Notebook: a nanobody on the helical face of a Bosea tetratricopeptide repeat protein

The target is a tetratricopeptide repeat protein from an unclassified Bosea, and the binder is a nanobody. Repeats of this family stack pairs of helices into a scaffold that often serves for protein-protein contact. The chemical problem here is a mixed surface. Glutamates give one part of the site a strong negative character, while tryptophan, tyrosine, leucine and methionine side chains make another part greasy. A binder has to satisfy both at once, placing positive charge by the acids and hydrophobic side chains by the greasy patch. Every structure and every effect on binding described here is computed, and none has been tested at the bench.

Target sequence: MTVGLLALGAAAASLPETLRASPFAALSPRLMMKEPFREEALRDFADRADTFQADRWCSVAALQGAALLRAVSAERALSAGAADADAGLEALKRSASSLLGCSPTLGFAWFALYWVEVNRFGPTERALSYLEMSYSTAPREAWTALMRNEAATRVLALVSSQVRAEILEEWRDLLKAGLFDHASRVLARADAARRETLVAALTGLDPDTLKWFPSYLGRVGLELELPGIRDDPSAERDRARRFR
Starting binder sequence: QVQLVETGGGLVQAGGSLRLSCAASGRSISIYNLAWFRQAPGTEREFVALINPVDVTHYADSVKGRFVISRDNDKNMAYLQMNSLKSEDTAIYYCGALRRFRGPNIQSADNIDYWGQGTQVTVSS

Folding the sequences together gives this model.
Amino acid sequence: MTVGLLALGAAAASLPETLRASPFAALSPRLMMKEPFREEALRDFADRADTFQADRWCSVAALQGAALLRAVSAERALSAGAADADAGLEALKRSASSLLGCSPTLGFAWFALYWVEVNRFGPTERALSYLEMSYSTAPREAWTALMRNEAATRVLALVSSQVRAEILEEWRDLLKAGLFDHASRVLARADAARRETLVAALTGLDPDTLKWFPSYLGRVGLELELPGIRDDPSAERDRARRFR
Amino acid sequence: QVQLVETGGGLVQAGGSLRLSCAASGRSISIYNLAWFRQAPGTEREFVALINPVDVTHYADSVKGRFVISRDNDKNMAYLQMNSLKSEDTAIYYCGALRRFRGPNIQSADNIDYWGQGTQVTVSS
Repeated sequence: MTVGLLALGAAAASLPETLRASPFAALSPRLMMKEPFREEALRDFADRADTFQADRWCSVAALQGAALLRAVSAERALSAGAADADAGLEALKRSASSLLGCSPTLGFAWFALYWVEVNRFGPTERALSYLEMSYSTAPREAWTALMRNEAATRVLALVSSQVRAEILEEWRDLLKAGLFDHASRVLARADAARRETLVAALTGLDPDTLKWFPSYLGRVGLELELPGIRDDPSAERDRARRFR
Repeated sequence: QVQLVETGGGLVQAGGSLRLSCAASGRSISIYNLAWFRQAPGTEREFVALINPVDVTHYADSVKGRFVISRDNDKNMAYLQMNSLKSEDTAIYYCGALRRFRGPNIQSADNIDYWGQGTQVTVSS
């Protein structure tokens, strides 16, 4: 999970609990949109999130923003091979647990627990049970779907048939919503078998829904036959010429 | 499959305490949400408490502050510590296990995959 974040400055940390929650509530949409943030701003917000977790109010939006910050910080620490990556995963686990105390059916919180578990121990039965809870509590929430879908497709062979169907329906929903940048990255990173499964799952979608998808696939170097659409080799050669 | 057996029920005076146990067999409880429900004569099963796989707890308003749910994954046990008991707490208490919620209401008995046989709790005034 890679998130680009906008720098927000450090203005809010000393306000009363309700007012201190407001900046974290505002971070959630921006983190989901992958806006770039400076490394200093991320550290400042993560530090203040640690002091915020003693929550007199159950502000789901603020707790979610803090959890997203911790997910970004943990992902960066894992990518860098940092010695404190496990502490970051533990902090995210605590954030997700706090969210579930306020909102026991919050699918993002269950996905965060999955992500922590899988990064620590792999796709254990415990990790997969968190993923199942994430889908049962938030089967059609768009921003959770965008964050969770690629990770979930990696474990299609390991989950129950019900969870597999939920993952594939989510995949179809993302394509119906026109999220072709995301979808092309998922397919580009997939092995041949997973790629075949995901392409087959698009059967029955309206061809007009998918009409721009071949262009996005071309940008990541993929030439795939989509259900109801045939990739045109001459159009690909024309596109390549125009962008030399 | 999980099999659940409740113990620890009995007769207790109002204001007293009682601890219920739920012994699980067949599978580890570590991946399950565990819950207690109760049923008084002539009523539907009523939610009491739930503990999820990461030990986050939820309580019915009528028992909050008086009852404590807990789990011991190593012993494959769940517990309900009941304090400051009232006559209104008189019921058959059931242990339940679930892997997923089947709707937005976490307190619905419809979520439960496996039930115990129940243990009677009677609170005398």

Numbers count straight along each chain as shown. In the starting model, the binder's CDR1 places R27 in a salt bridge with target E125 and I31 against target E125 and R126. From CDR2, binder N52, P53 and V54 cover target W110, L113 and Y130, while V56 and H58 reach target S97, G101 and P104. From CDR3, binder R99 and R100 pair with target E132, R100 also pairs with target E166, and F101 rests on target M133. Each mutant below is compared with the running best at that moment.

The first mutant carries P53->L/L98->F, one substitution in CDR2 and one in CDR3. Provided P53->L/L98->F is present, the binder's hold on the target is predicted to tighten, a plain gain. Binder P53 lies against target W110 and Y130, and its backbone hydrogen-bonds to target R126. L53 keeps all of this and adds contact with target S129. Position 98 has no steady target contact before or after. A flexible leucine may cover this patch more fully than proline, but the two substitutions arrive together and the gain can't be assigned to either. This mutant becomes the running best.

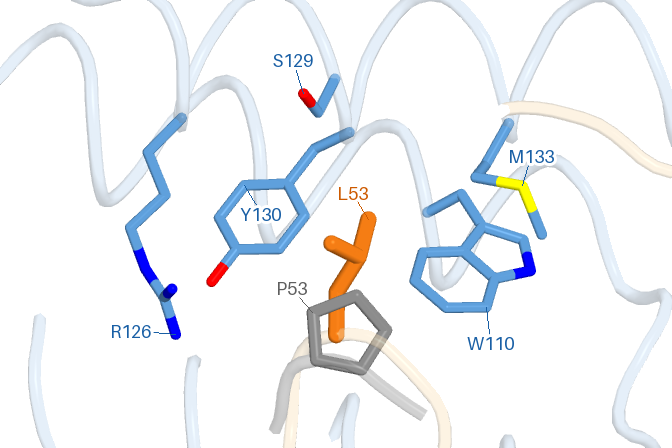
Close-up of P53->L in the binder, with the old side chain in gray, the new one in orange, and target residues W110, R126, S129, Y130 and M133 in blue. Each close-up shows one of several predicted models, with close polar atoms joined by dashes; only those that persist from model to model count as bonds in the text.

The next mutant carries F101->P in CDR3. Our model suggests that F101->P hinders recognition of the target, to a plain degree. In the running best, binder F101 touches target T105, M133 and T137, and its backbone hydrogen-bonds to target S136. P101 keeps only side-chain contact with target M133 and S136. Nearby, binder R99 also loses its contacts with target S129. The likely reason is that proline offers less hydrophobic surface than phenylalanine's aromatic ring. The running best stays as it was, with F101.

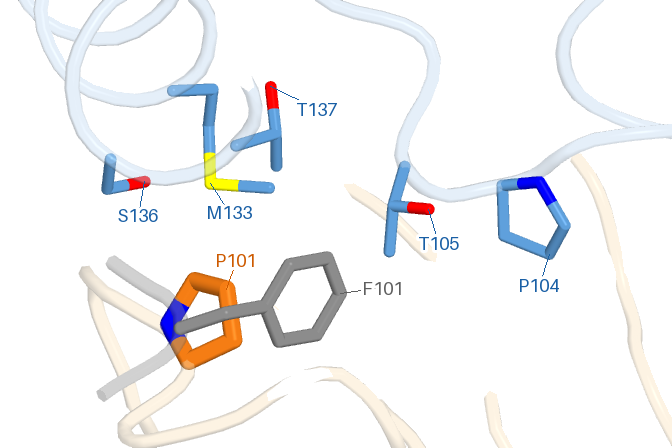
Close-up of F101->P in the binder, with target residues P104, T105, M133, S136 and T137.

The next mutant carries V56->D in CDR2. With V56->D, the overall complex seems much more loosely bound in the prediction. Binder V56 rests against target L100 in the running best. For D56 the model settles on no reliable placement, so there are no new contacts to read. A negatively charged side chain is a poor partner for a leucine, which probably accounts for much of the loss. V56 is retained.

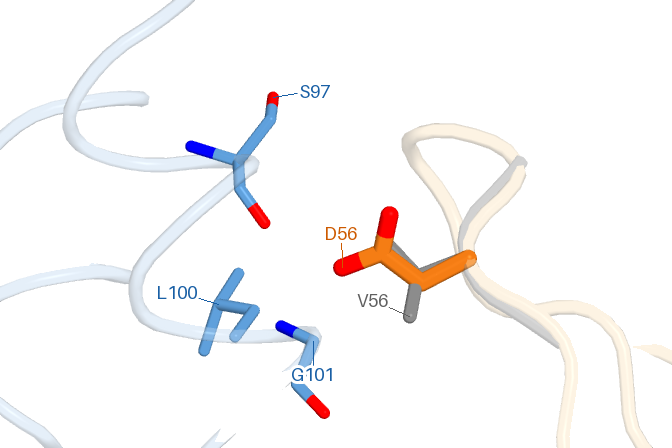
Close-up of V56->D, laid onto the earlier design's pose, with target residues S97, L100 and G101.

The next mutant carries I31->S/H58->L, in CDR1 and CDR2. Curator note — with I31->S/H58->L in place, the binder plausibly binds the target far worse, as predicted. Binder I31 leans on target E125 while its backbone hydrogen-bonds to target S129, and binder H58 sits against target P104. The model gives no trustworthy pose for the double mutant, so the fate of these contacts is unknown. Nor can this mutant alone say which substitution does the harm. Neither is carried forward.

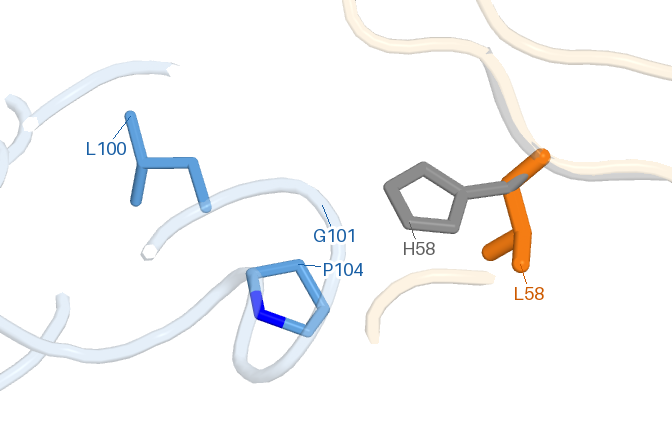
Close-up of H58->L, laid onto the earlier design's pose, with target residues L100, G101 and P104.

The next mutant carries N52->T in CDR2. Provided N52->T is present, the binder's hold on the target is predicted to stay about the same. Binder N52 touches target W110, and T52 does too. Around it the contacts shuffle: binder V54 gains target W110, V56 gains G101 and F101 gains P104, while L53 and R99 lose their packing against target S129. One small polar side chain replaces another, which fits the lack of change. The running best keeps N52.

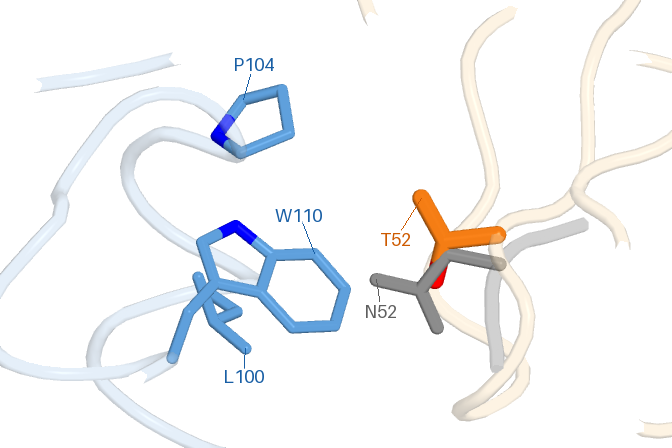
Close-up of N52->T in the binder, with target residues L100, P104 and W110.

The next mutant carries I31->T/Q107->G, in CDR1 and CDR3. Our model suggests that I31->T/Q107->G strongly hinders recognition of the target. T31 still touches target E125, but the backbone hydrogen bond from binder position 31 to target S129 is gone, and binder R99 no longer lies against that serine. Binder position 107 has no steady target contact in either version. The visible losses lie around position 31, where threonine is smaller and more polar than isoleucine, yet an indirect effect of glycine in the loop can't be excluded. Both substitutions are dropped.

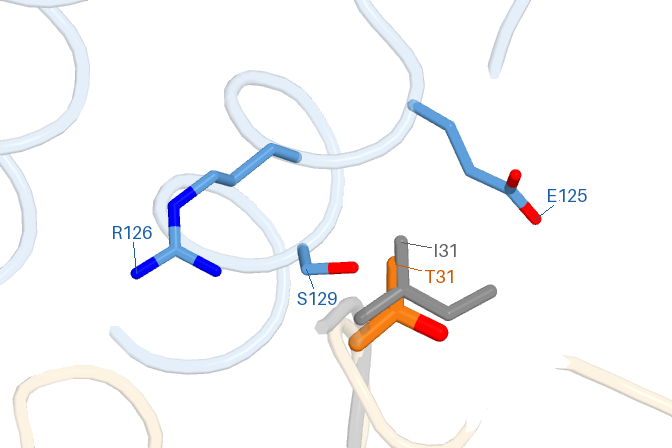
Close-up of I31->T in the binder, with target residues E125, R126 and S129.

The next mutant carries N33->A in CDR1. With N33->A, the overall complex seems more tightly bound in the prediction, a plain improvement. Binder N33 rests on target M133, whereas A33 only grazes it, and binder F98 now takes up contact with that methionine. Set against this, binder L53 loses target W110, V56 loses L100, and R99 loses its salt bridge with E132. Trading a polar amide for a phenylalanine contact may suit the greasy methionine, but the contacts don't fully explain a gain. A33 joins the running best.

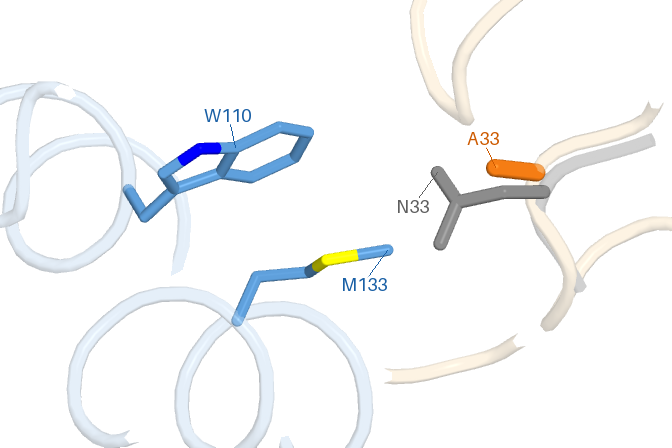
Close-up of N33->A in the binder, with target residues W110 and M133.

The next mutant carries R100->E in CDR3. Curator note — with R100->E in place, the binder plausibly binds the target far worse, by the model's estimate. Binder R100 forms salt bridges with target E132 and E166 and also packs against E132, S136 and Q162. With E100 the model finds no dependable pose. The simplest inference is charge: a glutamate here would face two target glutamates and be repelled where arginine is attracted. R100 stays.

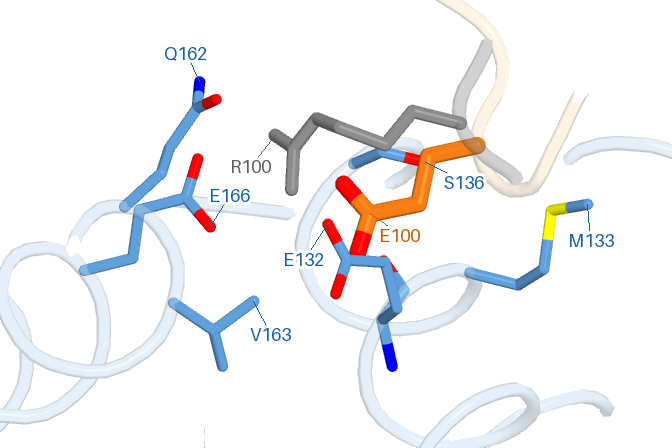
Close-up of R100->E, laid onto the earlier design's pose, with target residues E132, M133, S136, Q162, V163 and E166.

The next mutant carries V54->Q/V56->N, both in CDR2. Provided V54->Q/V56->N is present, the binder's hold on the target is predicted to loosen plainly. Binder V54 sits on target L113 and Y130, and V56 on target S97. In the mutant the binder adopts a different pose: Q54 contacts target Y114, V118 and A151, and N56 contacts L78 and N119. The new polar side chains do find hydrogen bonds there, but the original hydrophobic contacts are given up, which may be the cost. The two substitutions can't be separated, and the running best keeps both valines.

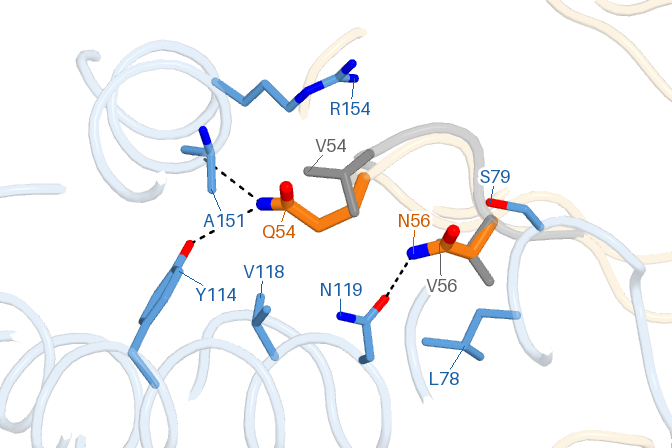
Close-up of V54->Q/V56->N, with the old binder laid onto the new pose and target residues L78, S79, Y114, V118, N119, A151 and R154.

The next mutant carries R99->Y in CDR3. Our model suggests that R99->Y hinders recognition of the target, and by a large margin. Binder R99 hydrogen-bonds to target S129 in the running best, while Y99 instead lies against target E132. Tyrosine is neutral, so the mutant probably gives up a favorable positive charge in an acidic neighborhood. R99 is kept.

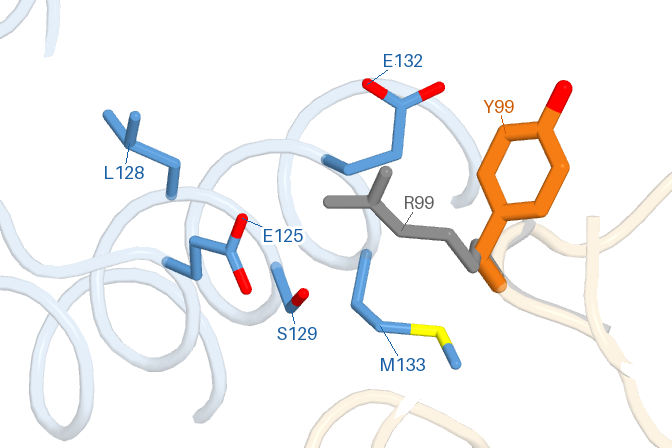
Close-up of R99->Y in the binder, with target residues E125, L128, S129, E132 and M133.

The next mutant carries L53->F in CDR2. With L53->F, the overall complex seems far more loosely bound in the prediction. Binder L53 packs against target S129 and Y130, and its backbone hydrogen-bonds to target R126. No reliable pose emerges for F53, so its contacts can't be compared. Phenylalanine is hydrophobic too, which points to size rather than polarity as the likelier problem. The running best keeps L53.

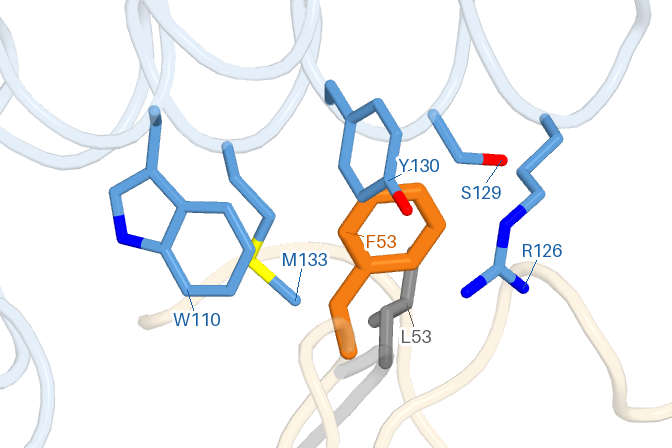
Close-up of L53->F, laid onto the earlier design's pose, with target residues W110, R126, S129, Y130 and M133.

The next mutant carries R100->H in CDR3. Curator note — with R100->H in place, the binder plausibly binds the target far worse, again as a prediction. The contacts at stake are binder R100's salt bridges with target E132 and E166 and its packing on E132, S136 and Q162. The model offers no trustworthy pose for H100. Histidine is shorter than arginine and mostly uncharged at neutral pH, so it is a weak substitute beside two acids. R100 remains.

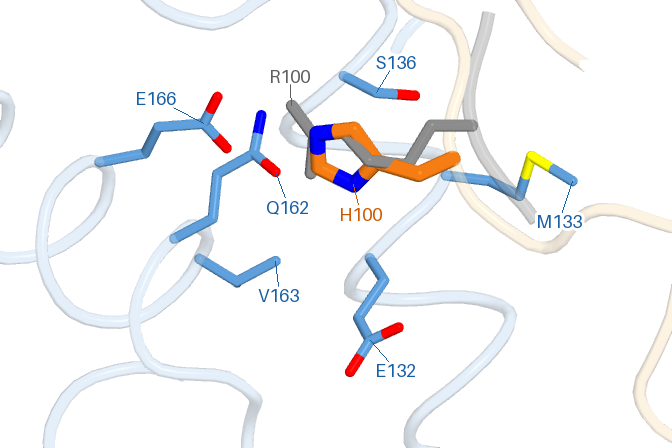
Close-up of R100->H in the binder, with target residues E132, M133, S136, Q162, V163 and E166.

The next mutant carries N52->M in CDR2. Provided N52->M is present, the binder's hold on the target is predicted to remain about the same. Binder N52 touches only target W110, whereas M52 reaches L100, P104 and W110. The added hydrophobic contact brings no predicted benefit, and the contacts don't show why. N52 stays in the running best.

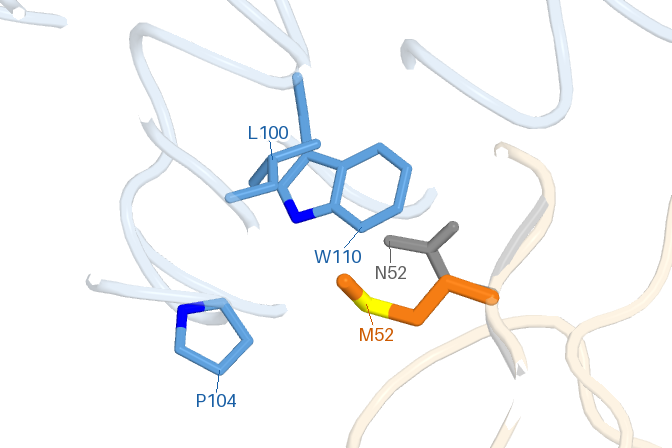
Close-up of N52->M in the binder, with target residues L100, P104 and W110.

The next mutant carries I31->S in CDR1, with no companion. Our model suggests that I31->S greatly hinders recognition of the target. Binder I31 packs on target E125 and its backbone hydrogen-bonds to target S129; with S31, no dependable pose is found. This isolates the serine substitution, which is enough by itself to spoil the prediction. Serine's small polar side chain probably can't replace isoleucine's hydrophobic bulk. I31 stays.

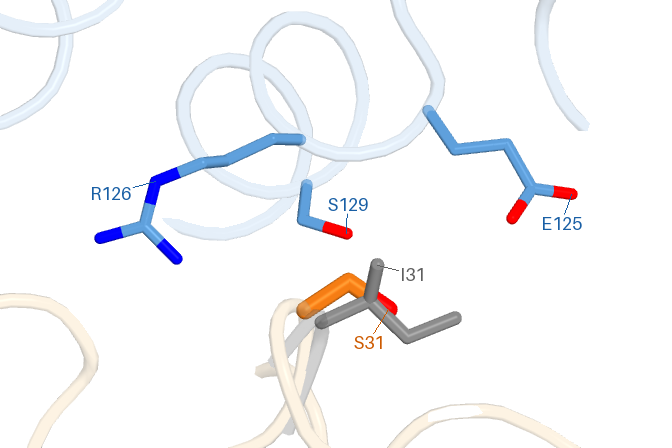
Close-up of I31->S, laid onto the earlier design's pose, with target residues E125, R126 and S129.

The next mutant carries N52->L in CDR2. With N52->L, the overall complex seems more tightly bound in the prediction, a plain gain. Binder N52 touches target W110; L52 touches both L100 and W110, and its neighbor L53 regains contact with W110. A hydrophobic side chain suits this greasy pair, though the contacts don't reveal why leucine should do better here than methionine. L52 enters the running best.

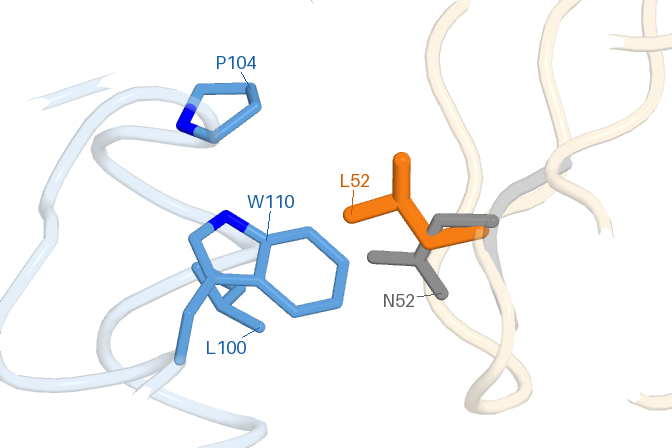
Close-up of N52->L in the binder, with target residues L100, P104 and W110.

The next mutant carries F98->S in CDR3. Curator note — with F98->S in place, the binder plausibly binds the target far worse, according to the model. Binder F98 rests on target M133, and S98 hardly meets it. Losing the large aromatic surface beside methionine is the likely reason. The running best keeps F98.

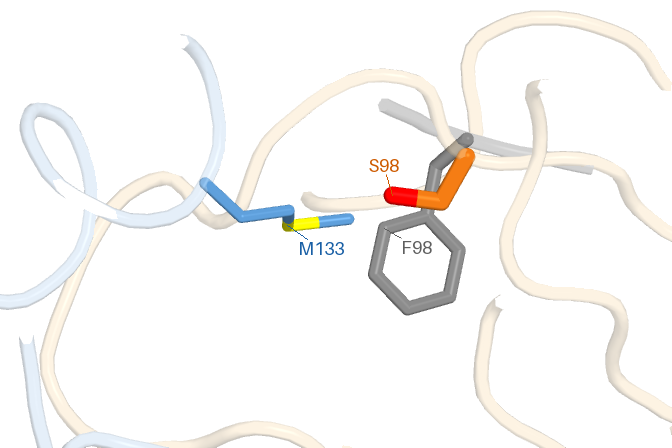
Close-up of F98->S in the binder, with target residue M133.

The overall best is therefore the mutant that introduced N52->L. It carries N33->A/N52->L/P53->L/L98->F relative to the starting binder, and it is predicted to bind far better than that start.

Final binder sequence: QVQLVETGGGLVQAGGSLRLSCAASGRSISIYALAWFRQAPGTEREFVALILLVDVTHYADSVKGRFVISRDNDKNMAYLQMNSLKSEDTAIYYCGAFRRFRGPNIQSADNIDYWGQGTQVTVSS

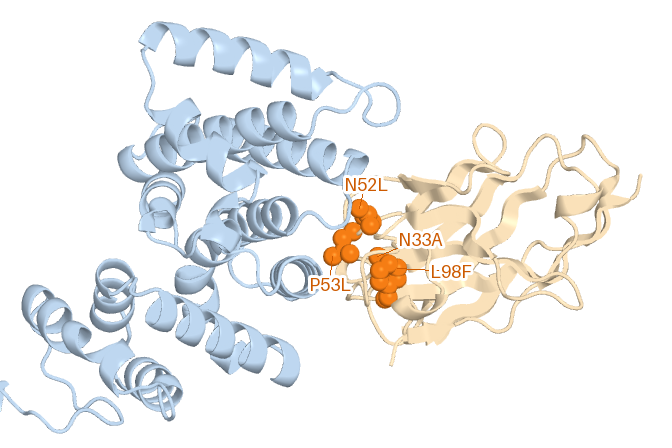
The whole final complex, with the target in pale blue, the binder in pale orange, and the side chains that differ from the start as orange spheres.

For this target, the predictions favor a binder that keeps its positive charges by the acids and its hydrophobic side chains on the greasy patch. Binder R100 is the clearest case: it bridges target E132 and E166, and neither glutamate nor histidine replaces it. R99 should also stay arginine rather than tyrosine. R27, which pairs with target E125, is never varied, so its importance is only inferred from its contact.

In CDR2, the predictions favor leucine at positions 52 and 53, against target W110 and its neighbors. Threonine and methionine at 52 do no better than asparagine, so hydrophobicity alone is not the rule, and phenylalanine at 53 is best avoided. Valine suits position 56, where aspartate is strongly disfavored; valine at 54 also looks sensible, though its polar replacement was tried only alongside one at 56.

Isoleucine at 31 needs its bulk: serine alone is harmful, and threonine fails in company with a second change. Phenylalanine serves at 98 and 101, both near target M133, where serine and proline respectively do worse. Alanine is favored over asparagine at 33. The role of H58 stays open, since its only replacement came together with the harmful serine at 31.